# Editing a nanobody against a VbhA domain protein

The target is the antitoxin VbhA domain-containing protein from Mycobacterium.

Target sequence: MDSELTAMWAYVDARSRRLSLADRLAVRNAIASSVLEGSRPDAVSIDLLVEFACGAITIEQYRARVLADVRPRREINEHSRPN

Starting nanobody, numbered sequentially rather than by an antibody scheme: QLQLVESGGGLVQAGGSLRLSCTASGRTSVMGWFRQGPGKEREFVALITWSSGSTYYADSVKGRFTISRDNAKNTLYLQMNSLKSEDTAVYYCAAGSRKNPGGRRNVYWGKGTRVTVSS

Computed backbone of the complex, before any changes:
């Protein structure tokens, strides 16, 4: 569990390194909120969040990509979503 | 219902230090600190996991702030050193409870403790 969170944060740091201060803050806020809720964002979710935060995709594209990526990972009744 | 009580806020001069505390009424899986400065959105400050004690910090506080916990007391700490005027904020303790049947944790927030850093 904690080794997965460590790898996740390392990935967040690497992907957000060149973002503006404001975009990096927004990404880290969203990830921290998700972790508090019991989510473990994967690389795809983090990539989408970074693309949205820097303006590479719109909010509508982000929502559509998140919905398309929502699949059972462990059990059908578990749900994980970016904040 | 999980209750979180913060303490330790106050007025301090720039360059000074404060230690915040947050006592939880029950077991938690992840705890952290967030802050909201005047006219700003709430921002992440630090997180710590229950099991490993792994810590994560916002860039703006790395090297100056240290999050820690006392498992026996269900108490979270934030040691804040080298304080700057931009650290002025209401600091909120946050905690994720045990998982709900749907796989999500309820997130609980304290009422906040005010930190004012004067120049």
């Amino acid at each position: 569990m904690d080794s997965e969170l460590t790898a996740m944060w390392a990935y967040v740091d690497a992907r957000s390194r060149r973002l503006s201060l404001a975009d990096r803050l927004a990404v880290r806020n969203a990830i921290a909120s998700s972790v508090l809720e019991g989510s473990r964002p994967d690389a795809v979710s983090i990539d989408l969040l970074v693309e949205f935060a820097c303006g590479a995709i719109t909010i509508e594209q982000y929502r559509a990509r998140v919905l398309a990526d929502v699949r059972p990972r462990r059990e059908i009744n578990e749900h994980s979503r970016p904040n | 219902q999980l209750q979180l009580v913060e303490s330790g806020g106050g007025l301090v001069q720039a360059g000074g230090s404060l230690r915040l505390s947050c006592t939880a009424s029950g077991r938690t899986s992840v705890m952290g600190w967030f802050r909201q400065g005047p006219g700003k959105e709430r921002e992440f400050v630090a997180l710590i996991t229950w099991s490993s004690g792994s810590t994560y910090y916002a860039d703006s506080v790395k090297g100056r702030f240290t999050i820690s916990r006392d498992n026996a007391k269900n108490t979270l700490y934030l040691q804040m050193n080298s304080l700057k005027s931009e650290d002025t904020a209401v600091y909120y303790c946050a905690a994720g409870s045990r998982k709900n049947p749907g796989g999500r944790r309820n997130v609980y927030w304290g009422k906040g403790t005010r930190v004012t850093v004067s120049s």

Every structure here is computed rather than measured, so read each effect on binding as a prediction.

## Step 1: Tyr56 to Trp

With Tyr56 changed to Trp, the nanobody is expected to be a stronger binder. The tyrosine rests against the target's Leu5, Thr6 and Trp9 and hydrogen bonds to the Thr6 backbone. Tryptophan keeps only Leu5 and Trp9. Elsewhere, binder Phe44 gains contact with target Trp9, while binder Val30 eases away from target Val35.

The larger ring may cover this hydrophobic stretch of helix well enough to offset the lost hydrogen bond. Trp56 joins the parent sequence, the best design so far and the basis for the next edit.

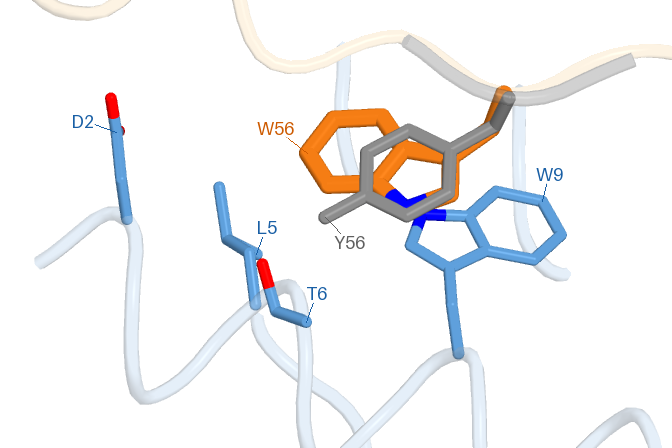
Tyr56 to Trp, with the old side chain in gray, the new one in orange, and target Asp2, Leu5, Thr6 and Trp9 in blue. The close-ups each come from a single predicted structure, whose polar contacts are dashed; the text goes by what most predictions agree on, which may be fewer bonds.

## Step 2: Val30 to Tyr, Lys99 to Ser and Gly102 to Trp

Together, Val30 to Tyr, Lys99 to Ser and Gly102 to Trp make the nanobody far less likely to bind, by the model. Beforehand, binder Val30 only grazes target Val35 and Leu36, Lys99 brushes target Gly38, and Gly102 has no lasting contact.

Afterward, the nanobody cannot be placed reliably on the target. Two new aromatic rings may be too bulky, but no single edit can be blamed. The parent sequence stays as it is.

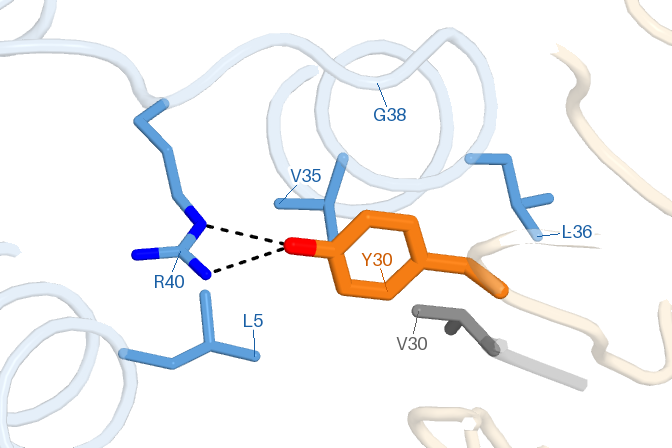
Val30 to Tyr, shown with target Leu5, Val35, Leu36, Gly38 and Arg40.

## Step 3: Arg104 to Gly

Changing binder Arg104 to Gly leaves the design about as likely to bind, by the model. Both residues merely skim target Glu37, so the long, charged side chain seems to add little here. Binder Ser51 and Ser52 lose hydrogen bonds to target Asp2, with no evident net cost. The edit is not kept.

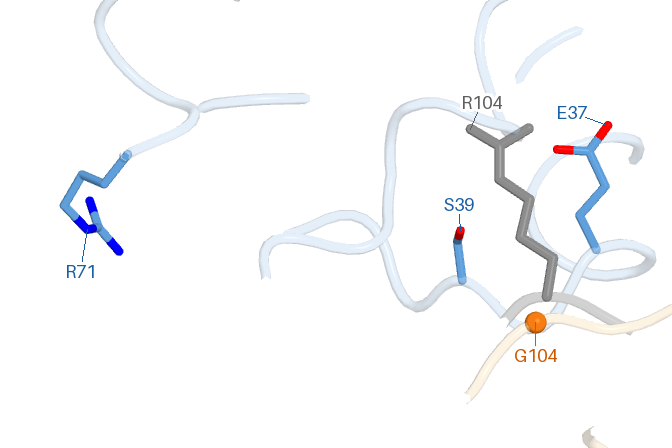
Arg104 to Gly, near target Glu37, Ser39 and Arg71.

## Step 4: Arg105 to Asn

The nanobody carrying Arg105 to Asn is expected to be a stronger binder. Arginine lies against target Glu37 and Gly38, where a helix gives way to a loop, and shares a backbone-to-backbone hydrogen bond with Glu37. Asparagine preserves all of this and adds a hydrogen bond to the backbone of target Leu36.

A short amide plausibly suits the exposed backbone at a helix end. Other adjustments may help too: binder Trp56 trades target Leu5 for Val12 and a hydrogen bond to Asp13, and binder Leu47 meets target Trp9 as binder Phe44 leaves it. Asn105 is carried forward.

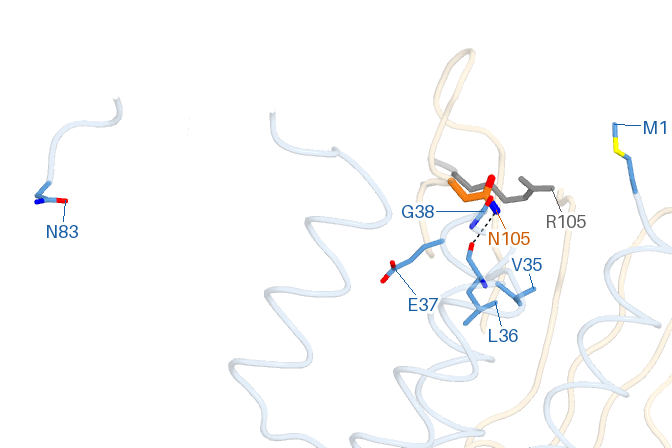
Arg105 to Asn, alongside target Val35, Leu36, Glu37 and Gly38.

## Step 5: Val30 to Phe and Ala94 to Val

Pairing Val30 to Phe with Ala94 to Val gives what is expected to be a much weaker binder. Binder position 30 still touches target Val35 and Leu36, and position 94 still touches Leu36, but the whole nanobody shifts. Its Leu47 loses target Ala32, and its Trp56 loses target Ile31 and the hydrogen bond to Asp13.

The space around target Leu36 is probably already well filled, so extra bulk displaces the rest of the interface. Both edits are dropped.

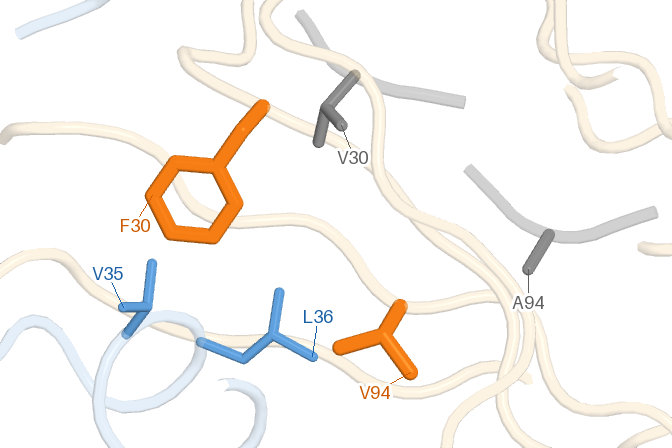
Val30 to Phe and Ala94 to Val, beside target Val35 and Leu36.

## Step 6: Thr49 to Asp, Ser54 to Thr and Lys99 to Arg

By the model, the nanobody is more likely to bind after Thr49 to Asp, Ser54 to Thr and Lys99 to Arg. Binder Thr49 simply leans on target Asp2. Aspartate sits close to that like charge, but it also contacts target Leu5 and forms a salt bridge with target Arg40, which may outweigh the repulsion.

At binder position 54, serine's hydrogen bond to target Thr6 gives way to threonine's bond to the Asp2 backbone, plus contact with Leu5. Position 99 has no stable partner in either form. This step cannot divide the credit, and all three edits enter the parent sequence.

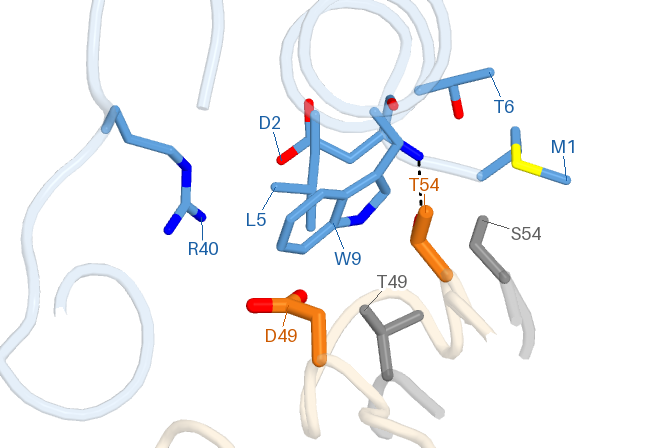
Ser54 to Thr and Thr49 to Asp, with target Asp2, Leu5, Thr6 and Arg40.

## Step 7: Thr54 to Ser

When Thr54 alone returns to Ser, the design is expected to be a weaker binder. The hydrogen bond to the target's Asp2 backbone and the contact with its Leu5 both disappear, leaving faint contact with its Met1 and Asp2.

Both side chains carry a hydroxyl, so the difference lies in threonine's methyl group, which likely provides packing and helps orient the hydrogen bond. Threonine therefore contributes in its own right, and it stays.

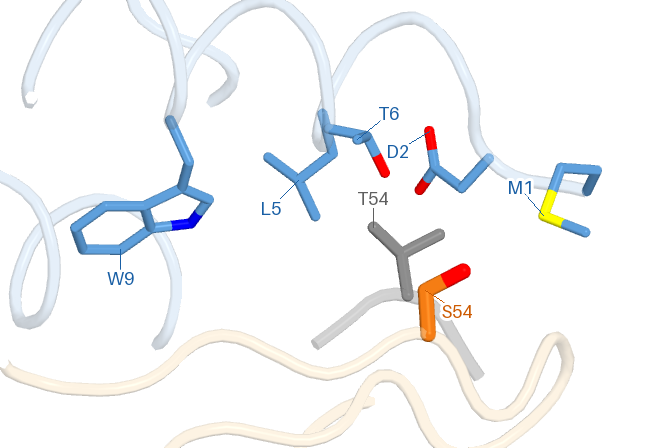
Thr54 to Ser, next to target Met1, Asp2 and Leu5.

## Step 8: Leu47 to Pro and Ala95 to Lys

Leu47 to Pro combined with Ala95 to Lys leaves the nanobody far less likely to bind, by the model. Binder Leu47 nestles among target Trp9, Ala32, Val35 and Leu36, whereas proline hardly reaches Trp9. Binder position 95 is only just in touch with Leu36 either way.

The nanobody moves, picking up contacts with target Leu25, Trp9 and Asp13, but its Asp49 loses target Leu5 and Arg40, and its Ser52 loses target Asp2. Removing a central hydrophobic side chain is a likely cause, though proline's rigid backbone or the long lysine could also matter. Neither edit is retained.

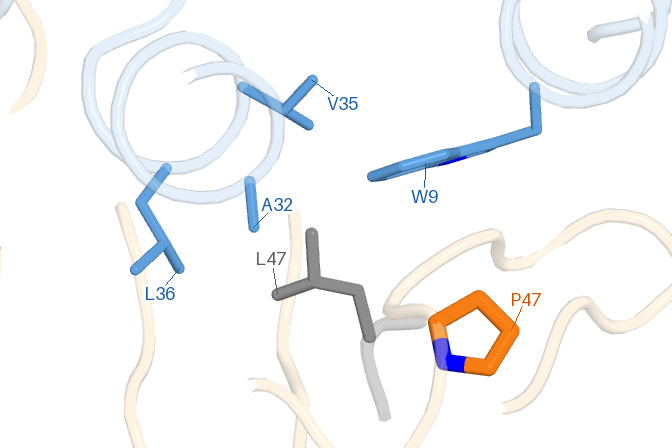
Leu47 to Pro, among target Trp9, Ala32, Val35 and Leu36.

## Step 9: Ser52 to Asn and Thr54 to Ile

With Ser52 to Asn and Thr54 to Ile, the nanobody is expected to be a weaker binder. Its Asn52 keeps serine's contact with target Asp2 and adds a hydrogen bond. Its Ile54 still meets target Leu5 but has no hydroxyl to bond with the Asp2 backbone.

That loss may outweigh the gain at position 52, although the two effects are not separated. The parent sequence is unchanged.

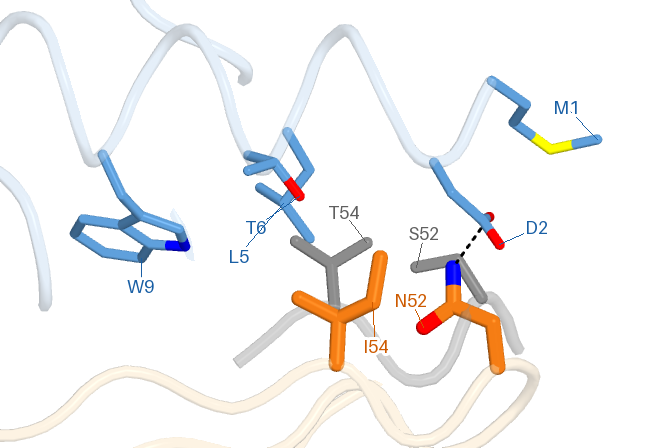
Thr54 to Ile and Ser52 to Asn, with target Asp2, Leu5 and Thr6.

## Step 10: Asn106 to Asp

After Asn106 to Asp, the design is expected to be about as strong a binder as the parent sequence. Neither side chain engages the target consistently, so the added negative charge has no obvious partner to attract or repel. Asn106 remains.

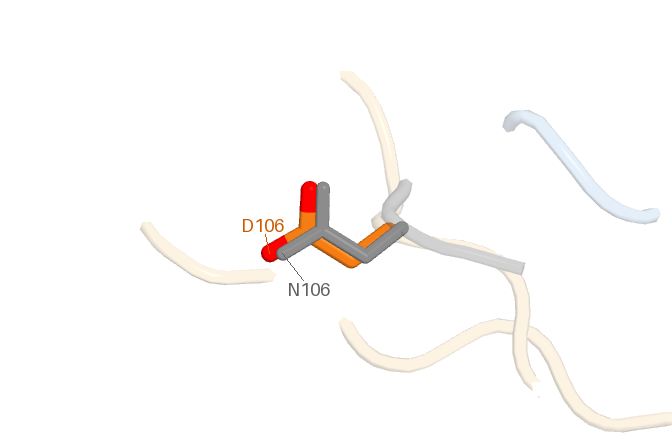
Asn106 to Asp, with no target residue close enough to draw.

## Step 11: Thr54 to Tyr

Thr54 to Tyr makes the nanobody less likely to bind, by the model. Tyrosine settles against target Thr6, giving up threonine's contact with Leu5 and its hydrogen bond to the Asp2 backbone. Binder Trp56 also parts from target Ala32.

Tyrosine's hydroxyl probably sits too far out to make the same bond. Among serine, isoleucine, tyrosine and threonine, only threonine combines that bond with packing against Leu5, and the parent sequence keeps it.

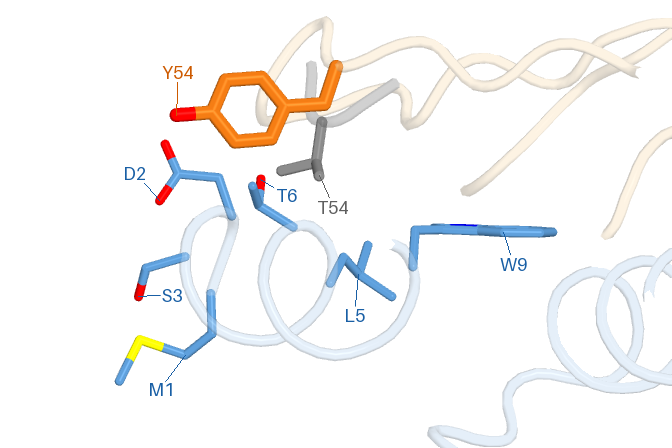
Thr54 to Tyr, near target Asp2, Leu5, Thr6 and Trp9.

## Step 12: Trp56 to Tyr and Arg104 to Gly

The combination of Trp56 to Tyr and Arg104 to Gly is expected to give a stronger binder. Binder Trp56 spreads across target Trp9, Val12, Arg28, Ile31 and Ala32 and hydrogen bonds to Asp13. Tyrosine covers Trp9, Asp13 and Arg28 and hydrogen bonds to both charged residues. Binder Leu47 loses target Trp9, and binder Tyr57 loses its backbone hydrogen bond to target Arg28.

Meanwhile, binder Arg104 has come to lie against target Arg73, and glycine removes that pairing of positive charges while just grazing target Glu37.

Tryptophan is preferred in step 1 and glycine makes no difference in step 3, so the surroundings seem to have changed what these positions need. The new hydrogen bond, the relieved repulsion or both could be responsible. Both edits are carried forward.

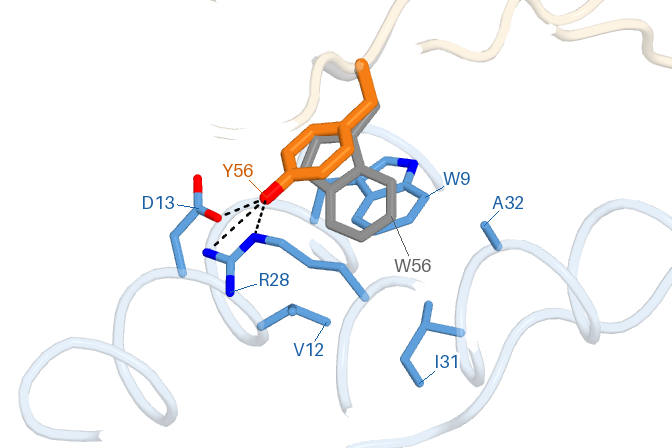
Trp56 to Tyr, amid target Trp9, Val12, Asp13, Arg28, Ile31 and Ala32.

## Step 13: Leu47 to Glu

By the model, the nanobody with Leu47 to Glu is far less likely to bind. Leucine fits against target Ala32, Val35 and Leu36, while glutamate yields no dependable arrangement of the complex.

Burying a charge against those nonpolar side chains would mean shedding water with no polar partner in return, which likely explains the result. This single edit points directly to the importance of Leu47, which stays.

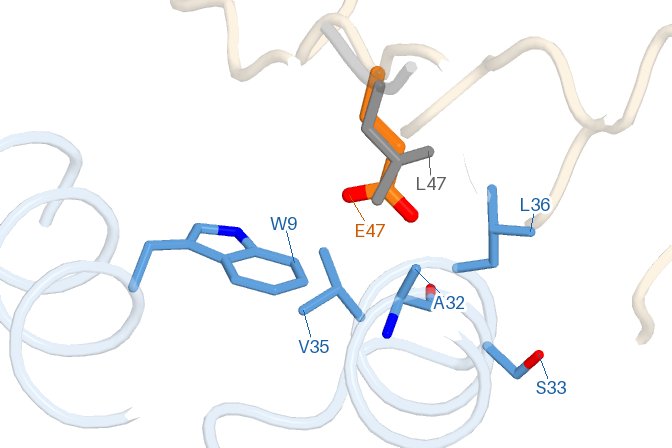
Leu47 to Glu, shown with target Trp9, Ala32, Ser33, Val35 and Leu36.

## Step 14: Ser52 to Gly and Gly104 to Ala

A design with Ser52 to Gly and Gly104 to Ala is expected to be a weaker binder. Binder position 52 loses its hold on target Asp2, while position 104 remains at the fringe of target Glu37. Binder Asp49 also loses target Leu5 and the Arg40 salt bridge, and binder Val30 loses target Leu36.

A flexible glycine at position 52 may loosen its loop, though a role for the alanine cannot be excluded. Both edits are set aside.

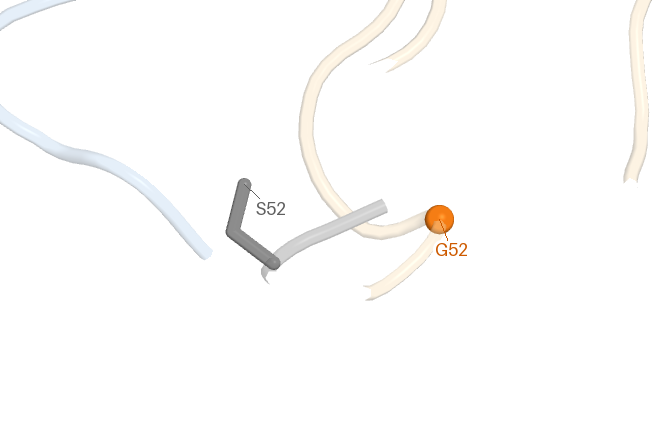
Ser52 to Gly, with the old binder laid onto the new pose and no target residue near enough to draw.

## Step 15: Asn100 to Arg

Switching binder Asn100 to Arg leaves the design roughly as likely to bind, by the model. Neither residue makes lasting contact with the target, despite arginine's longer reach, which probably explains the lack of effect. The parent sequence keeps Asn100.

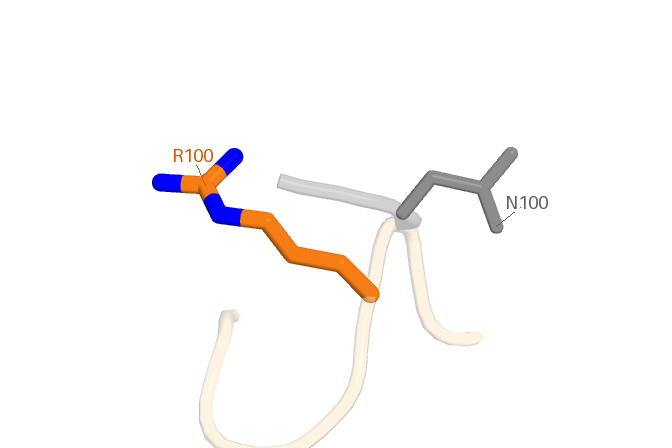
Asn100 to Arg, with no target residue within drawing range.

## Step 16: Tyr56 to Asp

Tyr56 to Asp is expected to make the nanobody a weaker binder. Aspartate still touches target Trp9 and forms a salt bridge with Arg28, but it puts a negative charge beside target Asp13, where tyrosine offers a hydrogen bond.

The salt bridge apparently cannot make up for that repulsion and the missing ring. Tyr56 stays.

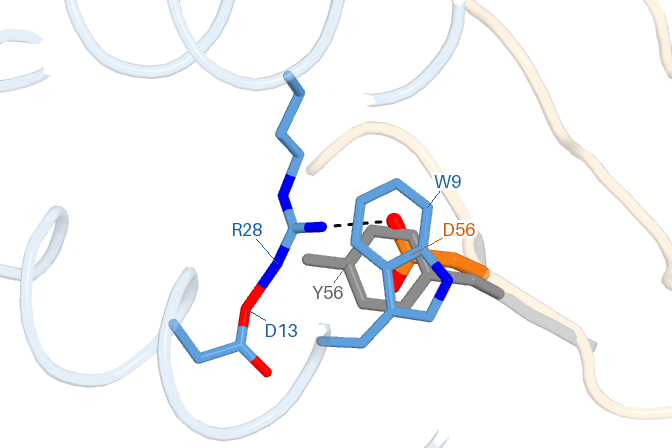
Tyr56 to Asp, beside target Trp9, Asp13 and Arg28.

## The final design

The best design overall is the parent sequence from step 12, which is expected to be a much stronger binder than the starting nanobody. It carries Thr49 to Asp, Ser54 to Thr, Lys99 to Arg, Arg104 to Gly and Arg105 to Asn, with position 56 back at its original tyrosine.

Final sequence: QLQLVESGGGLVQAGGSLRLSCTASGRTSVMGWFRQGPGKEREFVALIDWSSGTTYYADSVKGRFTISRDNAKNTLYLQMNSLKSEDTAVYYCAAGSRRNPGGGNNVYWGKGTRVTVSS

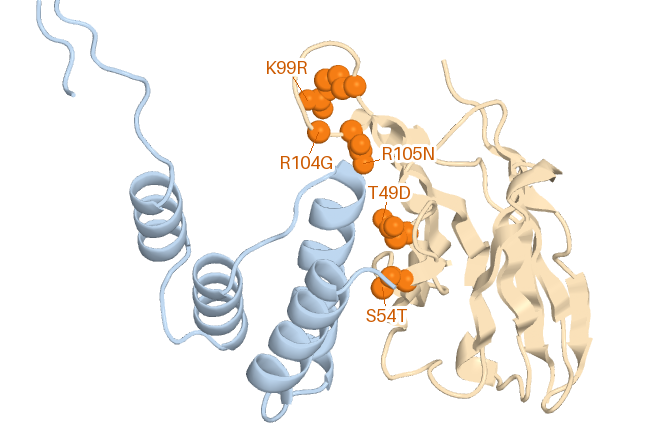
The final complex, with the target in pale blue, the binder in pale orange, and side chains that differ from the start as orange spheres.

## What this target wants from a binder

The predictions favor a snug hydrophobic surface over target Ala32, Val35 and Leu36. Binder Leu47 is central to it, supported by Val30, Phe34, Phe44, Ala94, Val107 and Trp109.

Around that core, they favor well-placed polar groups. Binder Asn105 bonds to the backbone at the end of the target helix, and binder Thr54 both bonds to the target's Asp2 backbone and covers its Leu5. Binder position 56 suits an aromatic ring that can hydrogen bond, with tyrosine linking target Asp13 and Arg28 in the final design. The modeled interface also includes binder Ser52 against target Asp2 and salt bridges from binder Asp49 and Asp59 to target Arg40 and Arg24, respectively, though none of these is tested alone.

The predictions argue against a negative charge at binder position 47 or 56, and against serine or tyrosine at 54. Judging from combined edits, they also discourage proline at 47, isoleucine at 54, glycine at 52 and extra bulk at 30 and 94. Adding charge away from the interface, at 100 or 106, makes little predicted difference.